# Side-chain chemistry at a minibinder interface with a CheY-like receiver domain

A surface that sets charged groups beside nonpolar ones poses a chemical problem: a binder must cover the nonpolar side chains while compensating any charges it shields from water. The site examined here, on a CheY-like receiver domain-containing protein from Methanomicrobiales, was of this kind.

The target sequence was: MAPKKILLVEDDDIIAKVEDWRLKNLGYEVAGRAISGAETMELVVKTKPDLVLMDINIQGEVDGIETAKMIKKGFSIPVVYVTSHSDGPTLDRAKATQPDGFIVKPFEDNDLRVAIELALKKK

The starting minibinder, 87 residues long, was: MSIREQMEKFLRREAKEYKNDPEMFAYSLAYFIASKVKALNHYSKKEKRAVYKFLKKLMVKVAKKLHNAGIVSDKQFDAVLKVMKKH

The two are predicted to dock like this:
């Protein structure tokens, strides 16, 4: 079977490097890396990923929460938030988008695998 | 839990997980630091850099402690020194 394609949305180079390694080590294909909402939407269309790992804090005019709303409105692609941010108001905004999963960084490989597999199963 | 305690717990897990991949072990520690700094939403870029430098020094101290205790291997600790110097 072809590996599931994951689009990585993360604007920190070190974090993205490690997340890319972890995804590949877990048997996923990385469809690409976006650093902004606009680039995310472009790559979603271009690569048609099976899942988007979305950092809330990204570059550009819109954050990861707004980007996730656009993805859910226009596509049937699950979105799992992977974020360093856990404050109440931000968490409430993220929950309102009805995400397919939510992980707070830093996490272990097993936490990532579980979140992705649960999100793909709901699809 | 203090940041030092969090680092020690993380280091023990990653040393076991990446026993045979010292480079990935070291980068996972850089990932820990970068993630903590990125969560500081109200800090300036200059303040974030200062916190990052502090956390790097602390992580090296904790890694050295665990190296002396035999939990972090020679190759793993060498990789930590290289990665923390680079980043």

All structures and changes in binding came from computation, not experiment. Each design was built from, and compared with, the best one so far, called the current lead.

## The acidic cluster and the nonpolar patch

The first design put phenylalanine in place of Tyr27 and leucine in place of Lys38, both on the binder's second helix. Tyr27 had rested against target Lys17 and Trp21, while Lys38 had formed salt bridges with target Glu10, Asp11 and Asp55 and a hydrogen bond to the Asn57 backbone. The pair was predicted to diminish binding greatly. No reliable binding geometry emerged, plausibly because leucine could not compensate the clustered carboxylates, although neither swap was tested alone.

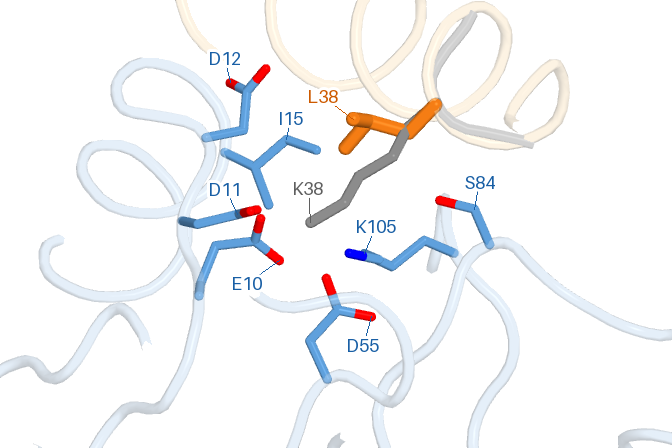
Leucine (orange) in place of binder Lys38 (gray), overlaid on the earlier design's pose, with target residues including Glu10, Asp11 and Asp55 in blue. Dashes in these pictures mark polar contacts in a single prediction; the text counts only contacts that most of the models share.

Next came tyrosine in place of Lys38, with leucine in place of His87, the binder's terminal residue, which had touched target Ile14. This design was predicted to bind far more weakly and could not be placed with confidence. Both designs lacking Lys38 had thus fared badly, suggesting a need for its positive charge.

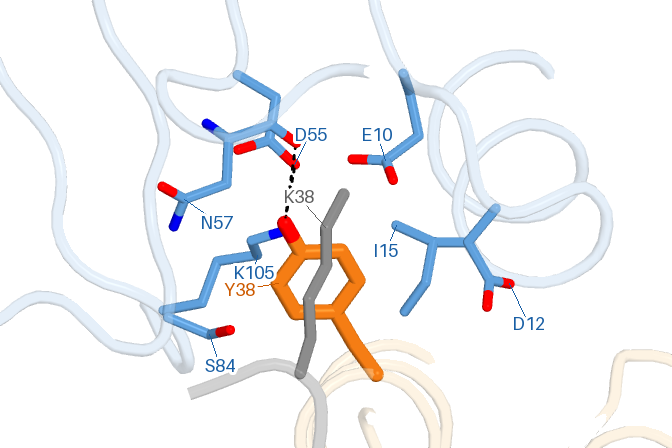
Tyrosine in place of binder Lys38, near target Glu10, Asp55 and Asn57.

A single swap put phenylalanine in place of Tyr31, which had reached from the second helix to target Ile15, Val18, Arg22, Lys105 and Pro106. It was predicted to boost binding, and this design became the current lead. The ring kept those neighbors and added target Phe107. This largely nonpolar pocket probably suited a ring without a hydroxyl, which is costly to bury without a partner.

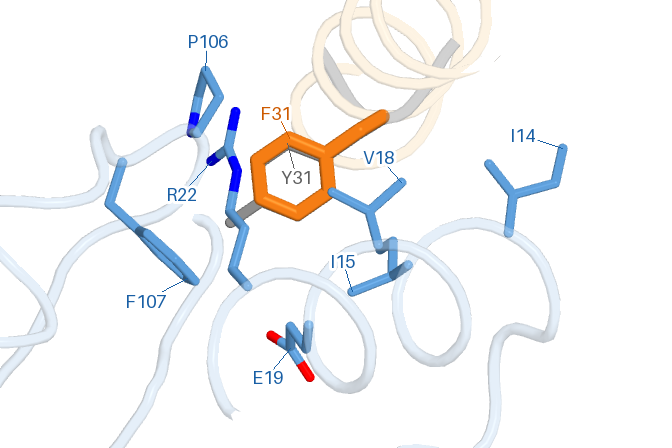
Phenylalanine in place of binder Tyr31, among target Ile15, Val18, Pro106 and Phe107.

## Around target Pro106 and the charged rim

Leucine in place of Phe32 was combined with lysine in place of His42. Phe32, on the second helix, had lain against target Pro106, whereas His42, in a loop, had no lasting target contact. The combination was expected to hurt. Leu32 still met the proline and Lys42 stayed free, but binder Arg13 and Ser35 lost packing against target Glu108 and Lys105, respectively, and binder Glu14 lost its salt bridge to target Arg22. The binder may have settled differently.

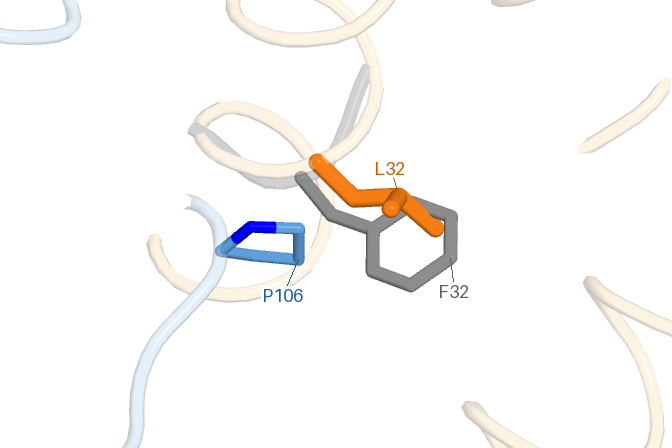
Leucine in place of binder Phe32, beside target Pro106.

Another design carried glutamine in place of Phe10 on the first helix and tyrosine in place of Lys36 on the second. Phe10 had grazed target Arg22 and Phe107, and Lys36 had leaned on target Pro106. The swaps were predicted to destabilize the complex. Neither new residue held a steady contact, so lost packing at either position could have been responsible.

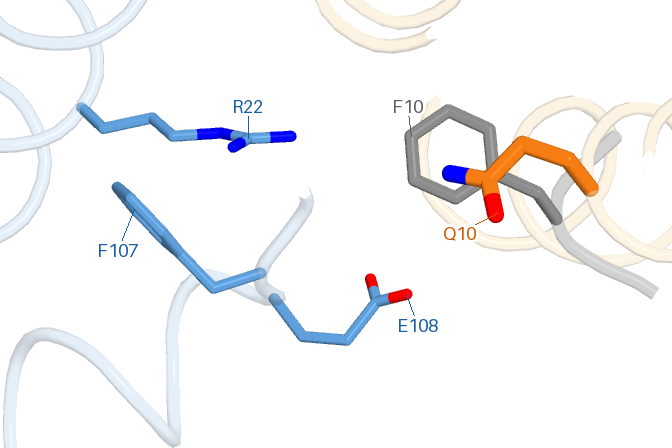
Glutamine in place of binder Phe10, with target Arg22, Phe107 and Glu108.

Arginine was then tried in place of Glu14, the first-helix residue that had formed a salt bridge with target Arg22. The reversal was predicted to diminish binding. Arg14 only brushed target Glu108, and the likely cost was the lost ion pair.

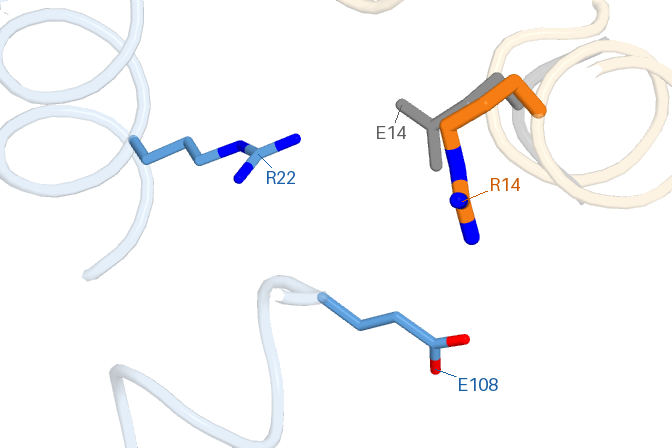
Arginine in place of binder Glu14, with target Arg22 and Glu108.

Asparagine in place of Glu17 accompanied tryptophan in place of Phe32. Glu17, on the first helix, had sat near the like charge of target Asp109, and Phe32 against target Pro106. Predicted binding was essentially unchanged, and the current lead was retained. Asn17 made no lasting contact, Trp32 kept the proline, and binder Tyr27 gained contact with target Val18. A larger ring appeared tolerable, though opposing effects might have cancelled.

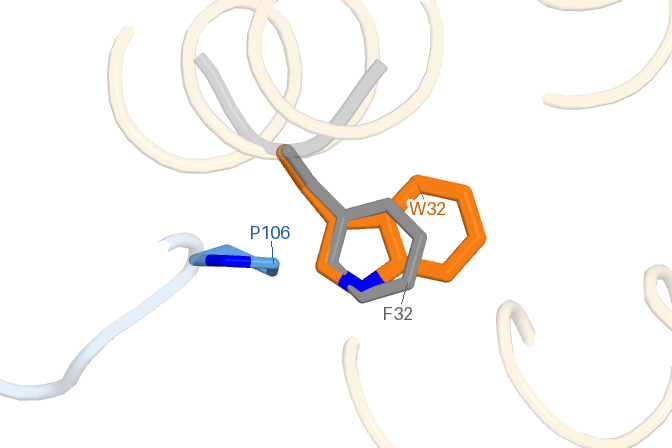
Tryptophan in place of binder Phe32, beside target Pro106.

Arginine in place of Glu17 reversed the charge next to target Asp109. This design was predicted to bind more weakly. Arg17 packed against the aspartate and formed a salt bridge with it, but also approached target Arg22, whose repulsion may have outweighed the gain.

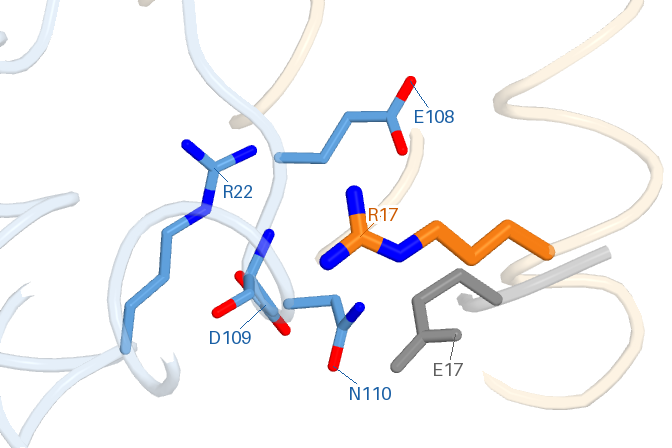
Arginine in place of binder Glu17, with target Arg22, Glu108 and Asp109.

## Contacts near target Ser84 and Glu108

Tyrosine in place of Lys36 returned, now with glutamine in place of Ala39. These second-helix residues had touched target Pro106 and Ser84, respectively. The pair was expected to hurt, and the modelled arrangement was uncertain. Glutamine may have crowded the target loop, but the tyrosine could equally have contributed.

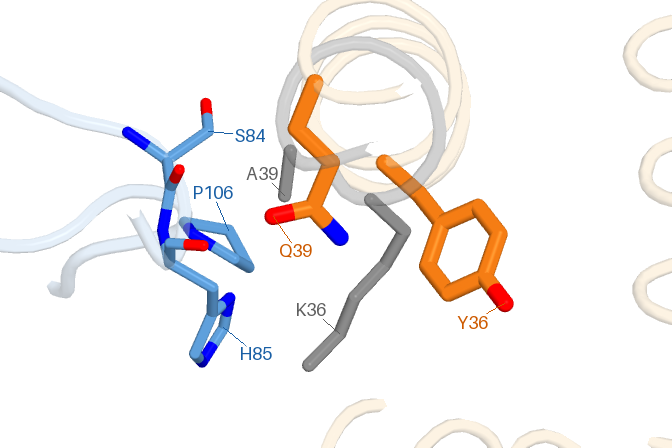
Glutamine and tyrosine in place of binder Ala39 and Lys36, with target Ser84, His85 and Pro106.

On the same helix, tyrosine in place of Ala34 was paired with threonine in place of Ser35. Ala34 had contacted target Ile15, while Ser35 had made a backbone hydrogen bond with target Ser84 and touched Lys105 and Pro106. The swaps were predicted to destabilize the complex severely. No dependable pose was found, perhaps because this closely fitted stretch lacked room for a ring or an added branch.

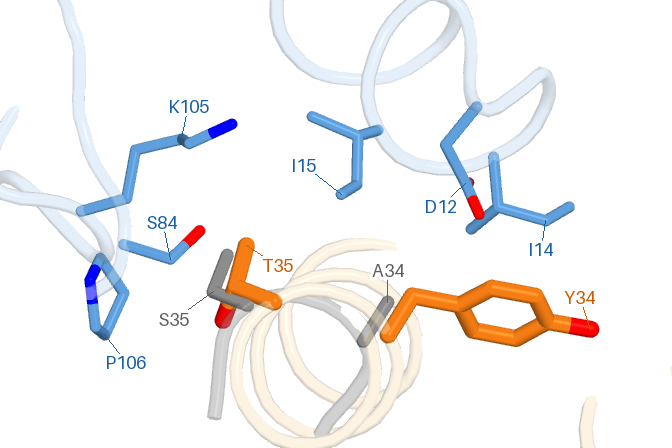
Threonine and tyrosine in place of binder Ser35 and Ala34, near target Ile15, Ser84 and Lys105.

The next design had threonine in place of Arg13 and leucine in place of Phe32. Arg13, on the first helix, had packed against target Glu108 and formed a salt bridge with it, and Phe32 had covered target Pro106. Weaker binding was predicted. Thr13 lost steady contact, while Leu32 kept the proline. Both designs containing Leu32 had fallen behind, hinting that the proline favored an aromatic face, though neither isolated that swap.

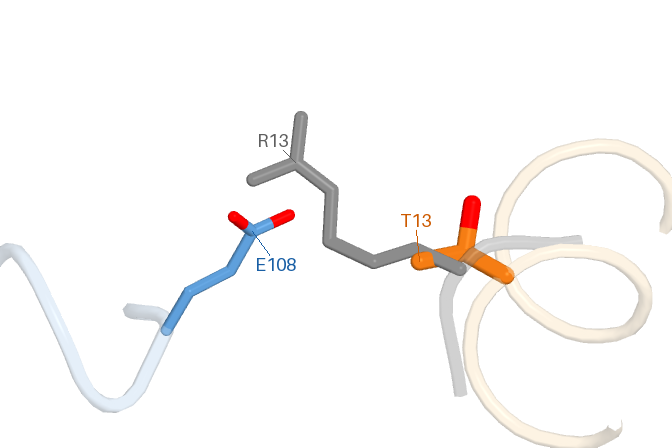
Threonine in place of binder Arg13, with target Glu108.

Valine in place of Arg13, the partner of target Glu108, was then joined by alanine in place of Leu29, a second-helix residue without steady target contact. Together they were predicted to boost binding, and both entered the current lead. Val13 packed against the glutamate, and Ala29 remained out of contact. The salt bridge therefore seemed dispensable, but the gain could not be assigned to either swap.

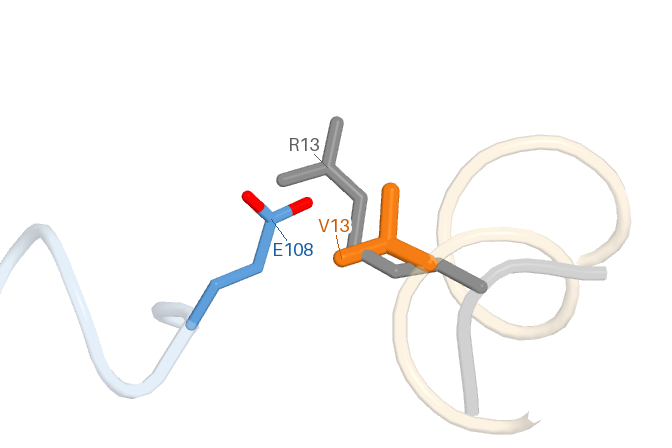
Valine in place of binder Arg13, with target Glu108.

Aspartate in place of Met24 came with asparagine in place of Ser35. Met24, early in the second helix, had lain against target Trp21 and Arg22, and Ser35 against target Ser84, Lys105 and Pro106. The design was predicted to bind far more weakly, and its position on the target was unresolved. Burying a carboxylate beside tryptophan, enlarging the serine, or both might have disrupted the fit.

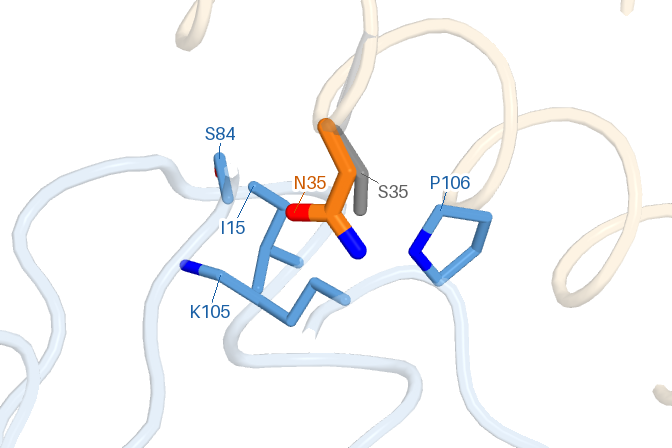
Asparagine in place of binder Ser35, overlaid on the earlier design's pose, with target Ser84, Lys105 and Pro106.

## The third helix and the edges of the site

On the binder's third helix, lysine was put in place of Glu47 and glutamate in place of Leu58. Neither original residue had made sustained contact with the target. The swaps were predicted to stabilize the complex, and both were carried forward. The new residues made no steady contact either, so the interface contacts did not explain the improvement.

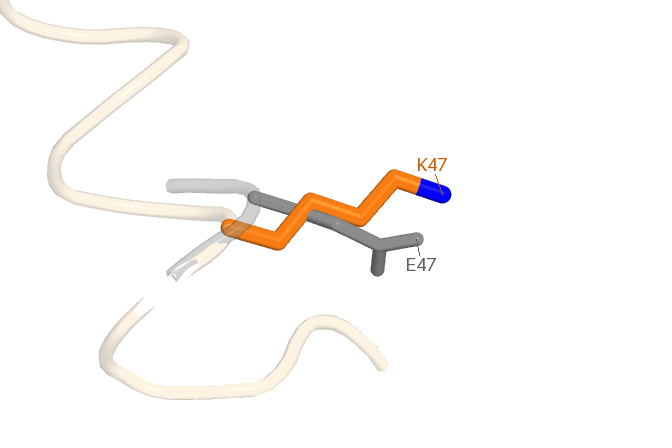
Lysine in place of binder Glu47, with no target residue close enough to be drawn.

Glutamate was next put in place of Tyr27, which in the current lead rested on target Lys17. The swap was expected to hurt. Glu27 kept that contact and added a salt bridge to the lysine, while binder Lys36 gained contact with target Pro106. The ion pair may not have repaid the loss of the ring's broad surface.

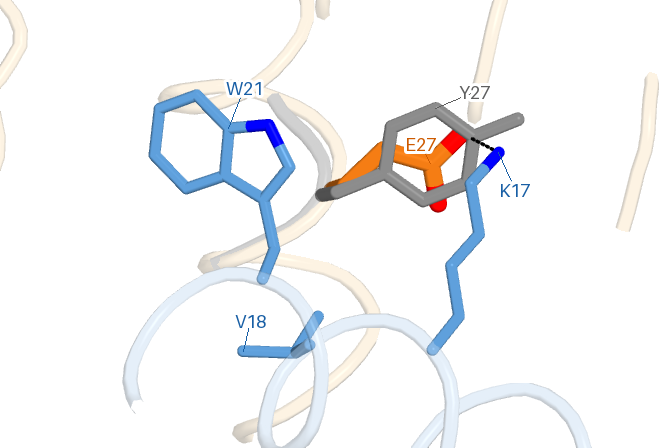
Glutamate in place of binder Tyr27, with target Lys17, Val18 and Trp21.

Histidine in place of Ala39 altered a position that had touched target Ser84 and His85. It was predicted to diminish binding. The new ring retained only the contact with His85. As with the earlier glutamine, the side chain may have been too large to sit close to this loop.

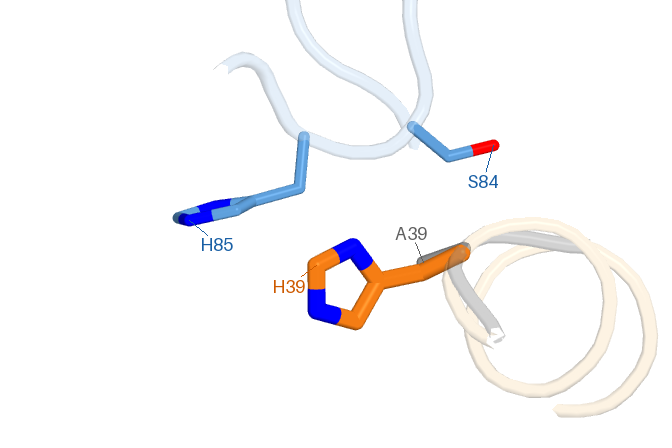
Histidine in place of binder Ala39, beside target Ser84 and His85.

Lysine in place of Asn41 was combined with glutamate in place of Lys47, restoring the starting residue there. Asn41, in a binder loop, had hydrogen-bonded to target Asn57, while Lys47 had no steady target partner. The design was predicted to bind more weakly. Lys41 merely skimmed target His85 and Thr90, and Glu47 remained out of contact. The lost hydrogen bond was a plausible cause, but the reversion may also have mattered.

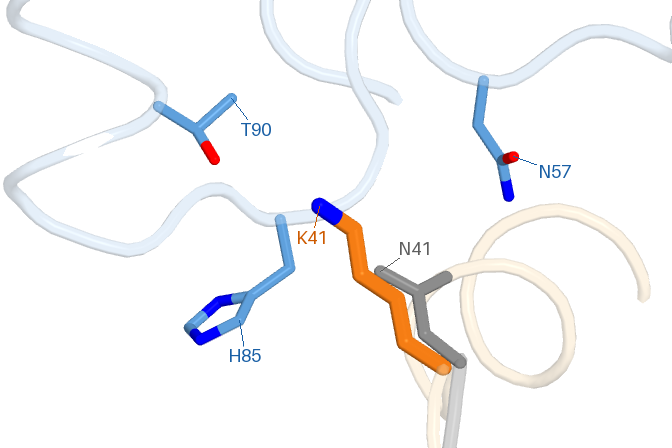
Lysine in place of binder Asn41, with target Asn57, His85 and Thr90.

## The interface as a whole

The best design overall had this sequence: MSIREQMEKFLRVEAKEYKNDPEMFAYSAAFFIASKVKALNHYSKKKKRAVYKFLKKEMVKVAKKLHNAGIVSDKQFDAVLKVMKKH

It differed from the start by Val13, Ala29, Phe31, Lys47 and Glu58, and was predicted to bind far more tightly, through a confidently modelled interface.

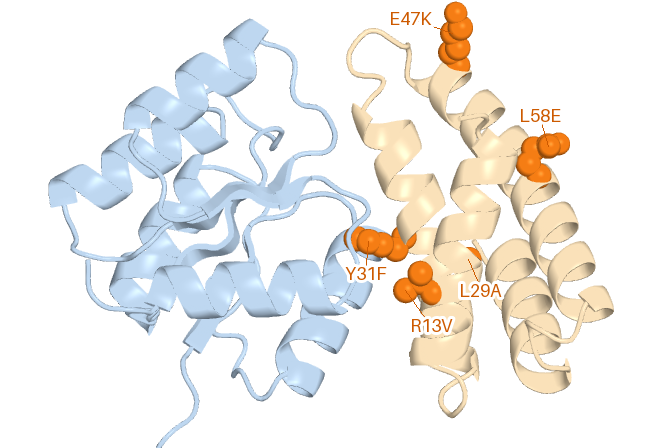
The whole final complex, with the target in pale blue, the binder in pale orange and the side chains that differ from the start as orange spheres.

The predictions favored an interface carried by the binder's second helix, with lysine at position 38 facing the target's acidic cluster and phenylalanine at 31 in the nonpolar pocket. They also favored an aromatic ring at 27 and a small residue at 39. Paired swaps suggested, less directly, keeping methionine at 24, an aromatic ring at 32 and small residues at 34 and 35. On the flanks, the favored designs kept binder Glu14 opposite target Arg22 and binder Asn41 opposite target Asn57, while valine sufficed at position 13.

The predictions argued against leaving the acidic cluster without a positive partner, or adding bulk where the helix ran close to target Ile15 and Ser84. They also disfavored new salt bridges gained at the price of an aromatic contact or a nearby like charge.